# Varying a nanobody against a DUF4265 domain-containing protein

The target, a DUF4265 domain-containing protein: MEKQEVKIWVYDKREKSTTTFYVEQLSENKFRMTDNDLFNCRLTKGTEFETRINNDGHHEIIKIIKESDFITRRFFLSPQYKESDYRVLGDELMNRGGFWQVDFGGIATVNIPKNFEFDVDQVMKELDLNLTEIID

The starting nanobody, numbered sequentially rather than by an antibody scheme: EVQLVESGGGLVQPGGSLTLSCAASGFTFSSSIMAWYRQAPGKKRELVAGIKSNGNAHYMDSVKGRFTISRDNAKNSVYLQMNSLRAEDTAVYYCAAYVRTIDGPSVAYWGQGTLVTVSS

Predicted starting complex, target first:
């Protein structure tokens, strides 16, 4: 059975925007990220957060209650690589217990379990992928 | 309507400098991730530099130390300062924006490109 995801509307004060998140619900106002948010670098797979409902009826994140159990890195993709090349990278990560996500064909997020002794830079080198890392 | 308009391209000698500009409209610029890509004749488009909303910048290895990406959120503009230009930097340079949408997937927008020619 797939994990239950719920859709919530989240207002971000810094960006002054409301958007939808698909998250695992832990309790009435506590949630866990099931994927990675590209624009809020603290909201990565496995991160748990608490919300309150604002005057517009939307969630506002009031605190991070548990940091992710993954090491998370992000990279700009380059169009010189085909989608099939990215799929090989993704399959390698998933087979080794990681997770990967591509947004708009332009940015990849990888999640590596903590204590995984595998160097993701080495894997990318072996796959001949020279990607530029996005560092927060 | 989203628009990204690049400018500043031209002909320059090796070792020279150019500043590219990209004026953005039609989306919330201050929260976007901006990037410069380039495409040389007969080659695929490649990332040159990217910049997050907080100003953190990232570069491909071949341009580190020579190129500087920057943004001015008050002017809805992103810039690429290119120094110590080389023949291999000859390309059409494209501005790109990665933008969160209100009720849908995040999207990438592309400008029309501006030509940089480095030739003696």
């Amino acid at each position: 059975m797939e994990k239950q995801e719920v859709k919530i509307w989240v207002y971000d004060k810094r960006e002054k925007s409301t958007t939808t998140f698909y998250v695992e619900q832990l309790s009435e106002n506590k949630f866990r990220m099931t994927d990675n948010d590209l624009f809020n670098c603290r909201l990565t797979k496995g991160t748990e957060f608490e919300t309150r409902i604002n005057n517009d009826g939307h969630h506002e994140i009031i605190k991070i209650i548990k940091e992710s159990d993954f090491i998370t890195r992000r990279f700009f993709l380059s169009p010189q690589y085909k989608e099939s090349d990215y799929r090989v990278l993704g399959d390698e990560l998933m087979n080794r217990g990681g997770f990967w996500q591509v947004d708009f064909g332009g940015i990849a997020t990888v999640n590596i379990p903590k204590n995984f002794e595998f160097d993701v830079d080495q894997v990318m080198k072996e796959l001949d992928l020279n990607l530029t890392e996005i560092i927060d | 309507e989203v628009q990204l308009v690049e400018s500043g391209g031209g002909l320059v000698q090796p070792g020279g400098s150019l500043t590219l500009s990209c004026a953005a409209s039609g989306f919330t610029f201050s929260s976007s991730i901006m990037a410069w890509y380039r495409q040389a004749p007969g080659k695929k488009r490649e990332l040159v530099a990217g910049i997050k909303s907080n100003g953190n910048a990232h570069y491909m290895d071949s341009v580190k130390g020579r190129f500087t990406i920057s943004r001015d959120n008050a002017k809805n503009s992103v810039y690429l300062q290119m120094n110590s230009l080389r023949a291999e930097d000859t390309a059409v340079y494209y501005c790109a924006a990665y933008v969160r949408t209100i009720d849908g997937p995040s999207v990438a927008y592309w400008g029309q490109g501006t030509l940089v020619t480095v030739s003696s």

Every structure and binding outcome here was predicted by computation, not measured.

## G104→P and V107→A

Under G104→P and V107→A, predicted affinity for the target went up sharply. Both positions lie in the binder's CDR3 loop. Position 104 had no consistent target contact as glycine or proline, and position 107 only grazed target F104 before and after, so the contacts don't explain the gain. Proline may have stiffened the loop in a useful shape, but neither change was tested alone. This mutant became the template.

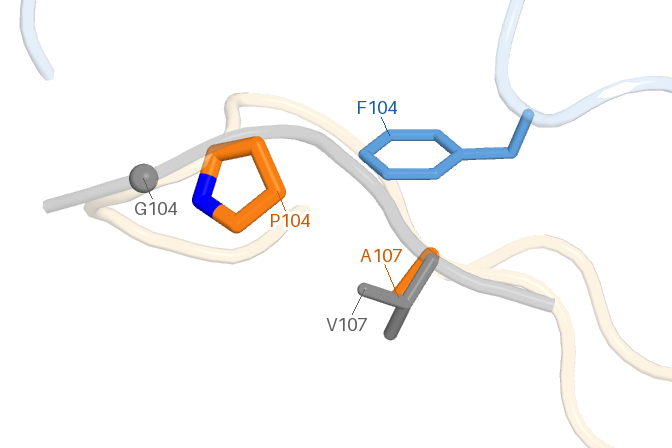
G104→P and V107→A near target F104, with old side chains in gray, new ones in orange and the target in blue. Throughout, dashed lines are the polar contacts of just the one model drawn; the text counts only contacts that most of the models share.

## K52→I and Y98→L

Within the binder, the K52→I and Y98→L changes increased its predicted affinity. In CDR2, isoleucine gave up lysine's salt bridge to target D136 but rested against both that residue and target I134. In CDR3, tyrosine had lain against target G106 and I107, whereas leucine met target L38, F39 and I107. A better hydrophobic fit at either site could account for the gain. Both changes joined the template.

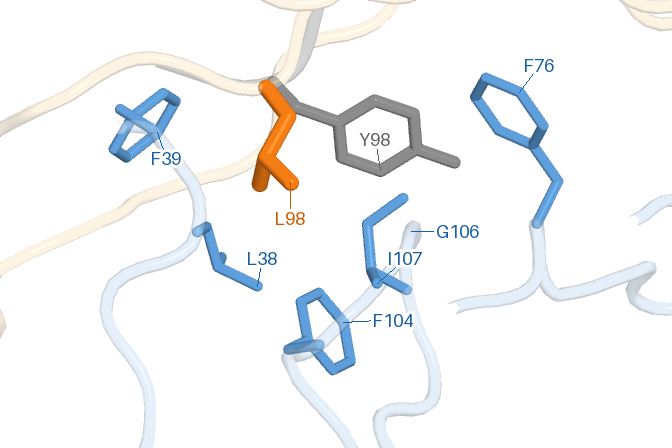
Y98→L among target L38, F39, F76, F104, G106 and I107.

## I52→K and V99→T

Following I52→K and V99→T, the binder was predicted to bind far more weakly. In the template, I52 had sat against target I134 and D136, while V99 in CDR3 just brushed target F39. The mutant could not be placed reliably on the target, leaving no new contacts to interpret. Both changes made a hydrophobic position more polar, and neither was kept.

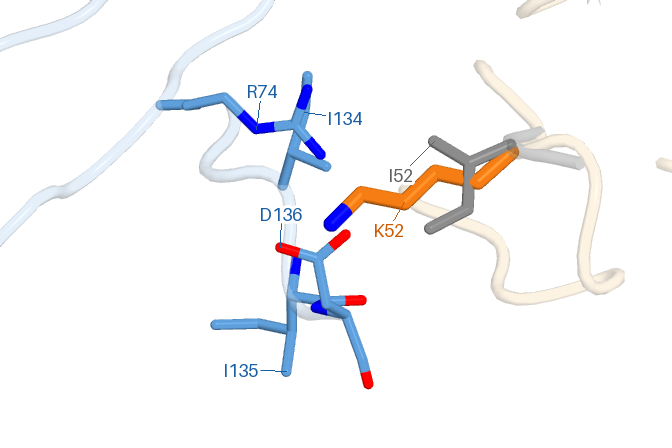
I52→K laid onto the template's pose, near target R74, I134, I135 and D136.

## I52→S

Placed in the template, I52→S seemed unfavorable to predicted binding. Serine formed a hydrogen bond with target D136 but lost the packing against target I134, and binder N56 lost its hydrogen bond to the backbone of target D136. A small polar group was apparently a poor trade for isoleucine's nonpolar bulk, and I52 stayed.

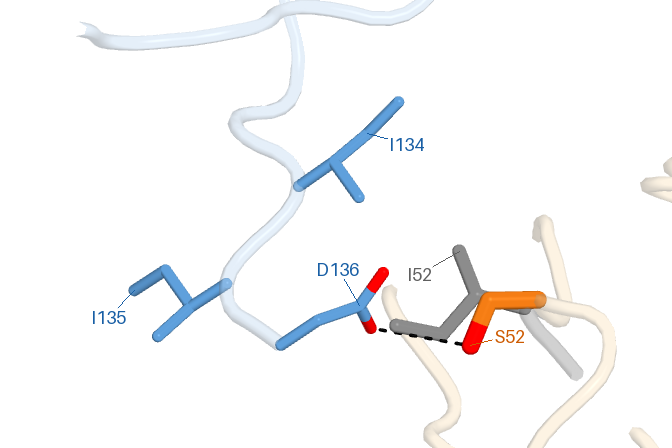
I52→S beside target I134, I135 and D136.

## P105→L

Under P105→L, computed affinity went down steeply. This CDR3 proline had only skimmed target T19, T20 and F39, and leucine found no lasting contact. Elsewhere, binder A108 gained target F104, but binder L98 came away from target L38 and F39, and binder L47 from target T132. Proline's ring restricts the backbone, so it probably helped position other residues. The template kept it.

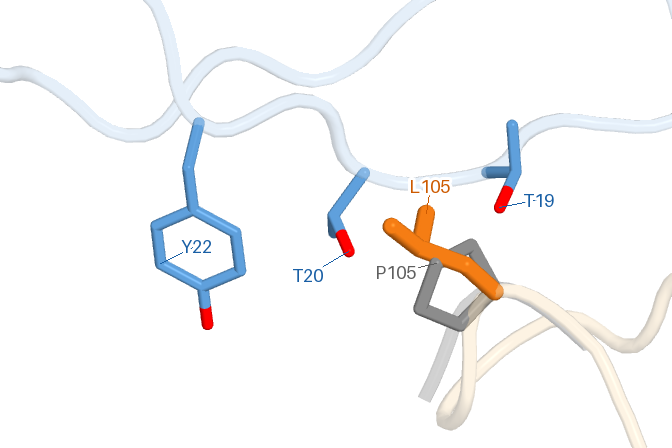
P105→L near target T19, T20 and Y22.

## V99→M and P105→F

Within the binder, V99→M and P105→F greatly decreased its modelled affinity. Both original CDR3 residues had lightly touched target F39, with the proline also near target T19 and T20. The larger replacements yielded no dependable complex. Loss of the proline is a plausible cause, given P105→L, though methionine may have contributed. Both were dropped.

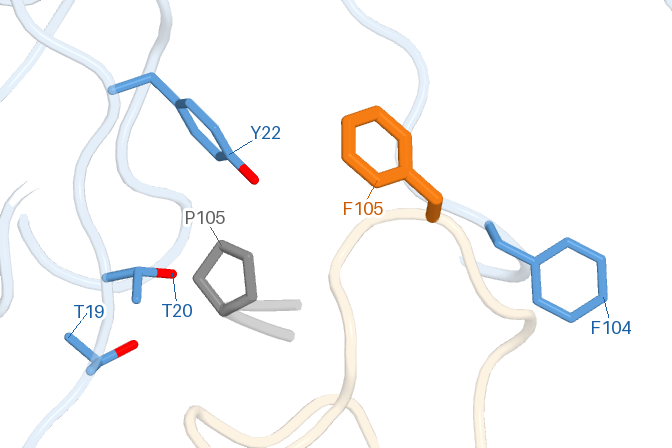
P105→F laid onto the template's pose, near target T19, T20, Y22 and F104.

## V99→T

Following V99→T alone, the binder was expected to bind about as strongly as before. Threonine has nearly the shape of valine and made the same glancing contact with target F39. This points to lysine as the likely problem in the earlier pairing of I52→K with V99→T, although the two could have interacted. The template retained V99.

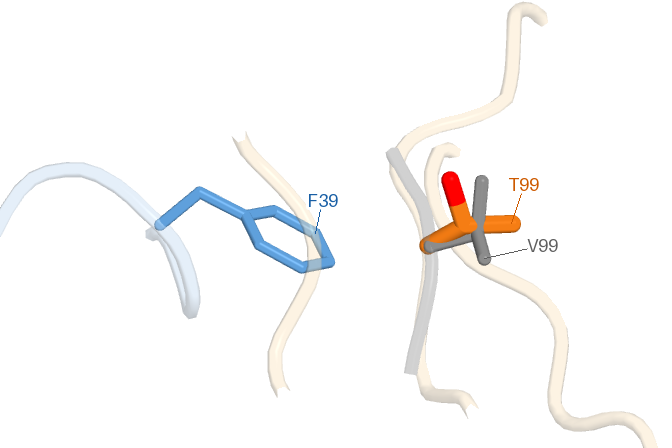
V99→T next to target F39.

## R100→W

In the predictions, R100→W appeared highly unfavorable to binding. The CDR3 arginine had formed salt bridges with target E15 and D37 while lying along target T19 and F39. With tryptophan, no trustworthy binding pose emerged. A broad, neutral ring cannot pair with acidic side chains as arginine does, which may explain the loss. R100 remained.

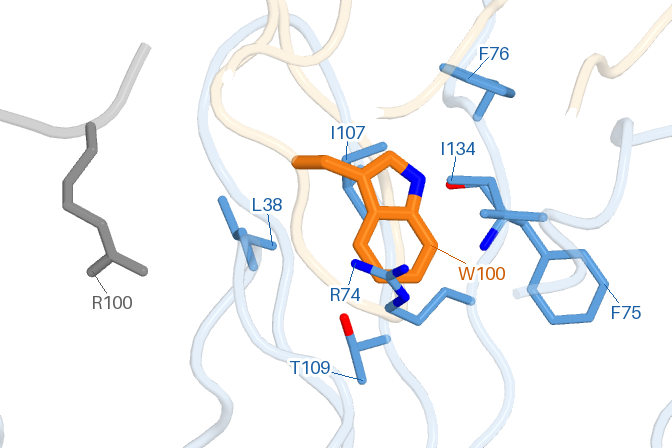
R100→W laid onto the template's pose, with target L38, R74, F75, F76, I107, T109 and I134.

## S31→T

Under S31→T, predicted affinity held steady. This CDR1 position leaned on target E15 with either side chain, so the extra methyl group seemed to add little. Binder A108 lost its contact with target G105 at no evident cost. The change was not carried forward.

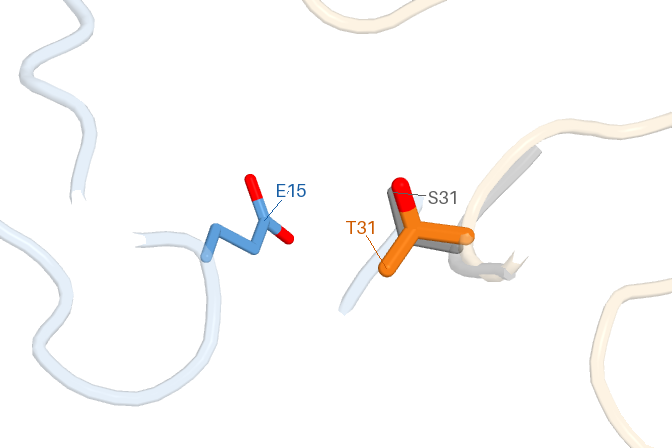
S31→T beside target E15.

## G50→Y and A108→Y

Together, G50→Y and A108→Y sharply decreased the binder's computed affinity. G50 in CDR2 had scarcely reached target F76, whereas tyrosine pressed against target F76 and I134 and hydrogen-bonded to the backbone of target E133 and I135. In CDR3, position 108 traded target G105 for target F76 and G106.

Meanwhile, binder Y37 lost target P79, binder R45 lost its backbone hydrogen bond with target Q80, and binder I52 left target I134. The added bulk may have levered the binder out of its seat even while making new contacts. Neither tyrosine was kept.

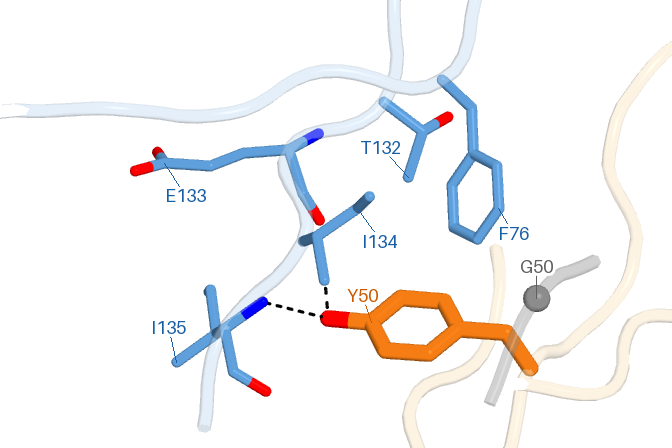
G50→Y among target F76, T132, E133, I134 and I135.

## A108→N

Following A108→N, modelled binding was about as strong as before. Alanine had rested on target G105, while asparagine made only faint contact with target F104. The alanine contact therefore looked dispensable, and the polar amide found no hydrogen-bond partner on the target. The template stayed as it was.

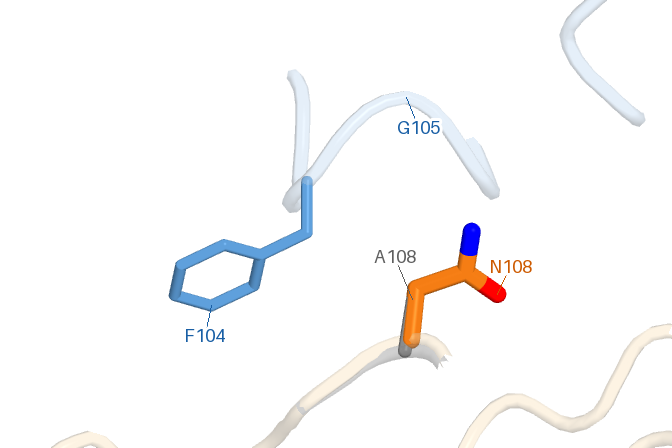
A108→N near target F104 and G105.

## I33→V and T101→K

It seemed that I33→V and T101→K, placed in the template, were very unfavorable to predicted binding. I33 in CDR1 had nestled against target F39 and F76, and T101 in CDR3 had made a backbone hydrogen bond with target T19. The mutant had no reliable docked arrangement. Valine may have underfilled the hydrophobic contact, or the long, charged lysine may have disturbed the loop, but the effects could not be separated. Both changes were discarded.

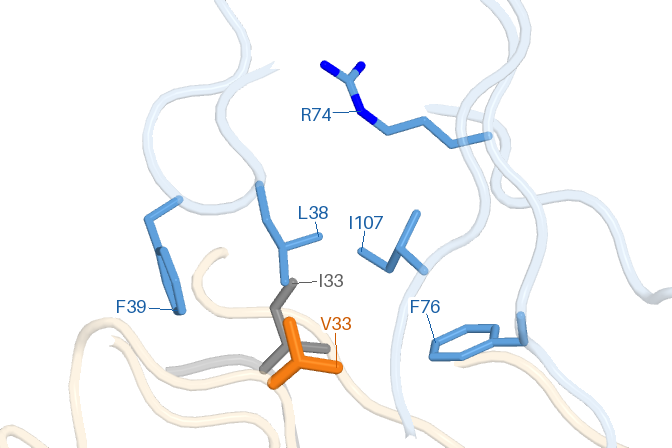
I33→V with target L38, F39, R74, F76 and I107.

## R100→K and D103→N

Under R100→K and D103→N, both in CDR3, computed affinity stayed about level. Lysine preserved the salt bridge to target E15 and the packing against target T19 and F39, though not the bridge to target D37. Asparagine replaced aspartate's salt bridge to target K7 with a hydrogen bond, stayed against target T20 and added target W9. These conservative swaps apparently preserved enough of the original chemistry, but the template did not take them up.

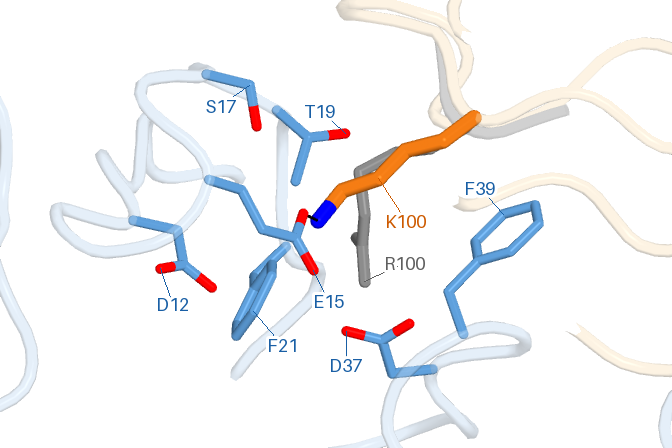
R100→K near target E15, T19, F21, D37 and F39.

## V99→L and T101→S

Within the binder, V99→L and T101→S decreased its predicted affinity. Little changed locally, since leucine still grazed target F39 and serine kept the backbone hydrogen bond with target T19. Binder R100, between them, lost its salt bridge to target E15, while new hydrogen bonds joined binder D61 to target N130 and binder D103 to target Y22. A small shift in CDR3 might be responsible, though neither change can be singled out. The template was unchanged.

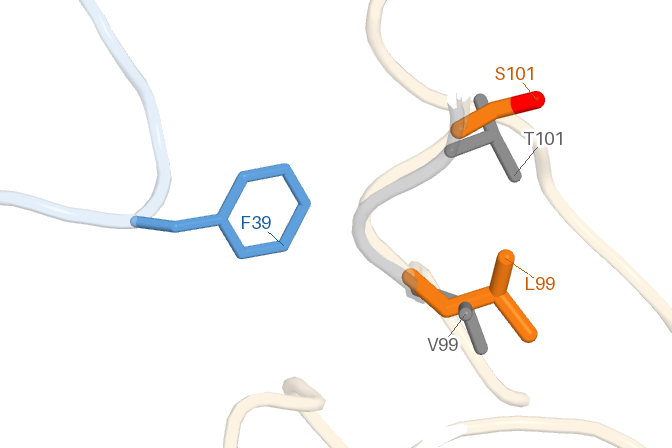
V99→L and T101→S with target F39.

## I102→E and D103→E

Following I102→E and D103→E, the binder was expected to bind more weakly. At CDR3 position 102, glutamate kept the backbone pairing with target T20 but lost isoleucine's packing against target W9 and its hydrogen bond with target T19. Binder E103 retained the salt bridge to target K7 and added a hydrogen bond to target T20.

Binder T101 also lost its bond to target T19, and binder L98 left target F39, although binder I33 and H58 gained some packing. Putting a charge in place of a hydrophobic contact may have loosened this stretch of the loop. Neither change was adopted.

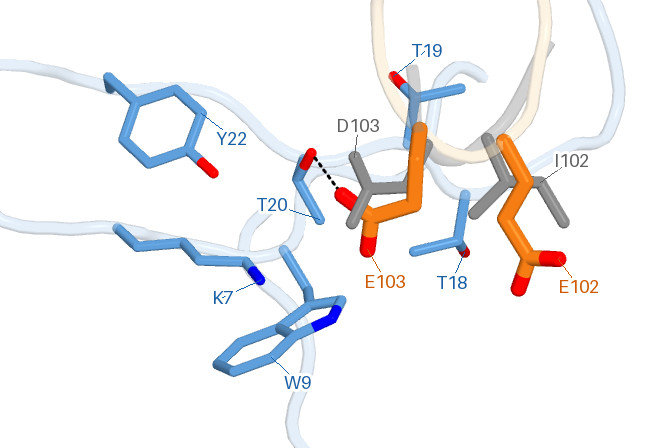
I102→E and D103→E alongside target K7, W9, T18, T19, T20 and Y22.

## H58→V

Introduced into the template, H58→V appeared unfavorable to modelled binding. The CDR2 histidine had lain against target F76 and I134 and hydrogen-bonded to the backbone of target I135. Valine touched target F76 and T132, but its side chain cannot form hydrogen bonds. A new bond from binder D103 to target Y22 apparently did not compensate, and H58 was retained.

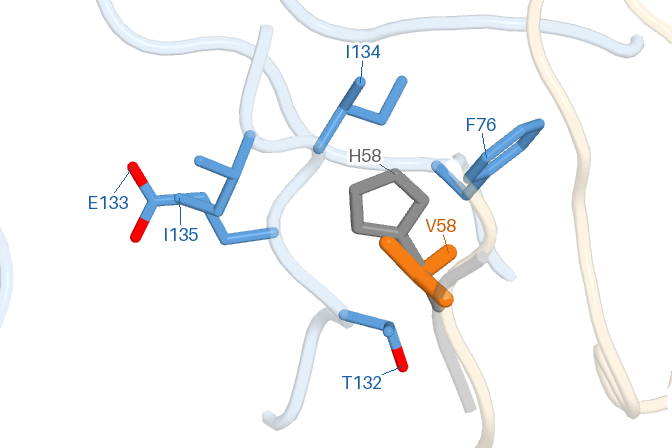
H58→V near target F76, T132, E133, I134 and I135.

## S106→G

Under S106→G, predicted affinity went up. The CDR3 serine had sat against target F39, whereas glycine only brushed target F39 and F104. Elsewhere, binder I33 gained target L38, binder L47 moved from target T132 to S78, and binder D61 hydrogen-bonded to target N130. Binder Y37 lost a bond to the backbone of target L77, and binder A108 left target G105. Glycine's small size and backbone freedom may have let the wider interface settle. This mutant became the template.

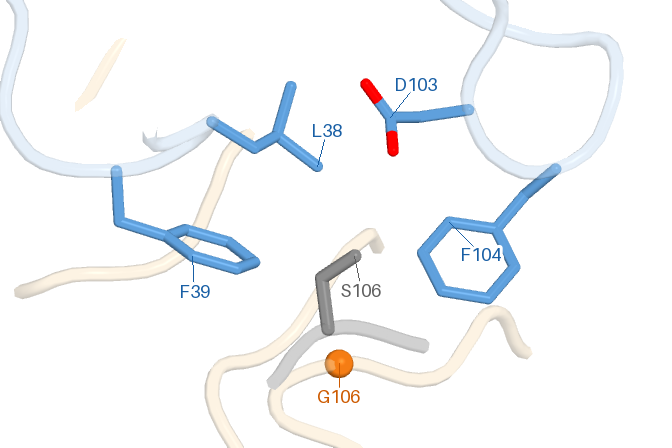
S106→G near the target's L38, F39, D103 and F104.

## S31→A and Y59→V

Within the binder, S31→A and Y59→V did not appreciably alter its computed affinity. Alanine in CDR1 sat more closely against target E15 than serine had, and position 59 in CDR2 remained at the fringe of target T132. Framework residues K44 and R45 of the binder lost their packing against target Q80 and P79, respectively, with no clear net effect. Neither change was carried forward.

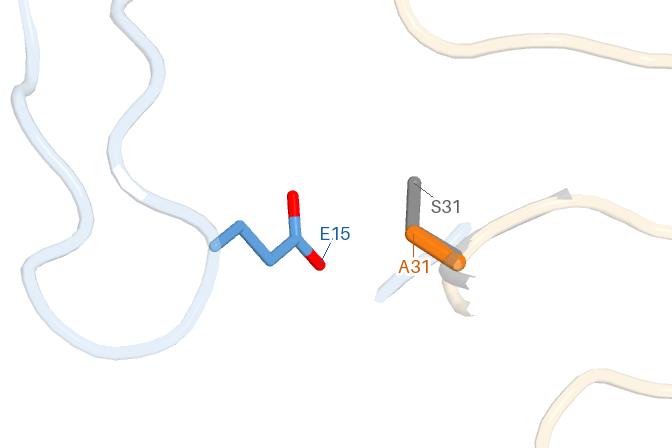
S31→A beside target E15.

## The final design

The best design in the series was the S106→G mutant, which also carried K52→I, Y98→L, G104→P and V107→A. It was predicted to bind far more strongly than the starting nanobody, and its interface was modelled with confidence.

Its sequence: EVQLVESGGGLVQPGGSLTLSCAASGFTFSSSIMAWYRQAPGKKRELVAGIISNGNAHYMDSVKGRFTISRDNAKNSVYLQMNSLRAEDTAVYYCAALVRTIDPPGAAYWGQGTLVTVSS

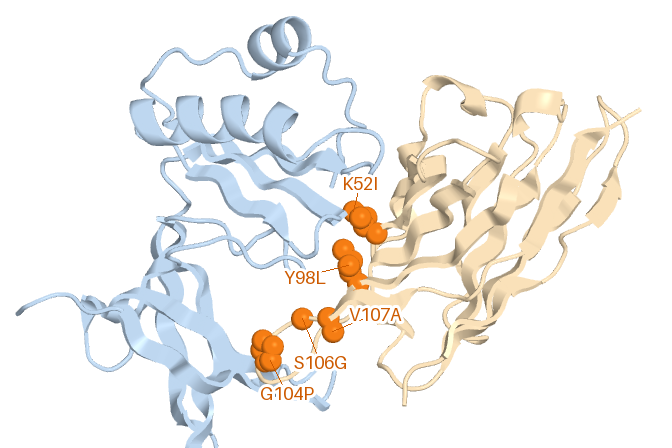
The whole final complex, with the target in pale blue, the binder in pale orange and side chains that differ from the start as orange spheres.

## What this target wants from a binder

The predictions favor aliphatic side chains against the target's hydrophobic surface. Binder I33 and L98 together covered target L38, F39, F76, F104 and I107, and binder I52 met target I134, where serine did less well. Nearby, binder N56 and H58 supplied hydrogen bonds to the target backbone around I135, and histidine was preferred to valine. The binder's framework extended the interface, with Y37, K44, R45 and L47 lying along target F76 to Q80.

In CDR3, the predictions favor a long, positive side chain at 100 facing target E15 and D37, backbone hydrogen bonds from 101 and 102 to target T19 and T20, a hydrophobic residue at 102 against target W9, and an acid or amide at 103 for target K7. Loop shape seemed to matter too: the favored binder had proline at 105, glycine at 106, and the jointly introduced P104 and A107, all with little direct contact.

The models argue against replacing binder P105 with a large hydrophobic residue, putting tryptophan at 100, or placing tyrosines at both 50 and 108. They also disfavor I33→V with T101→K, V99→L with T101→S, glutamates at both 102 and 103, and probably a return to lysine at 52. Modest changes at binder positions 31, 59 and 108 were tolerated but brought no predicted gain.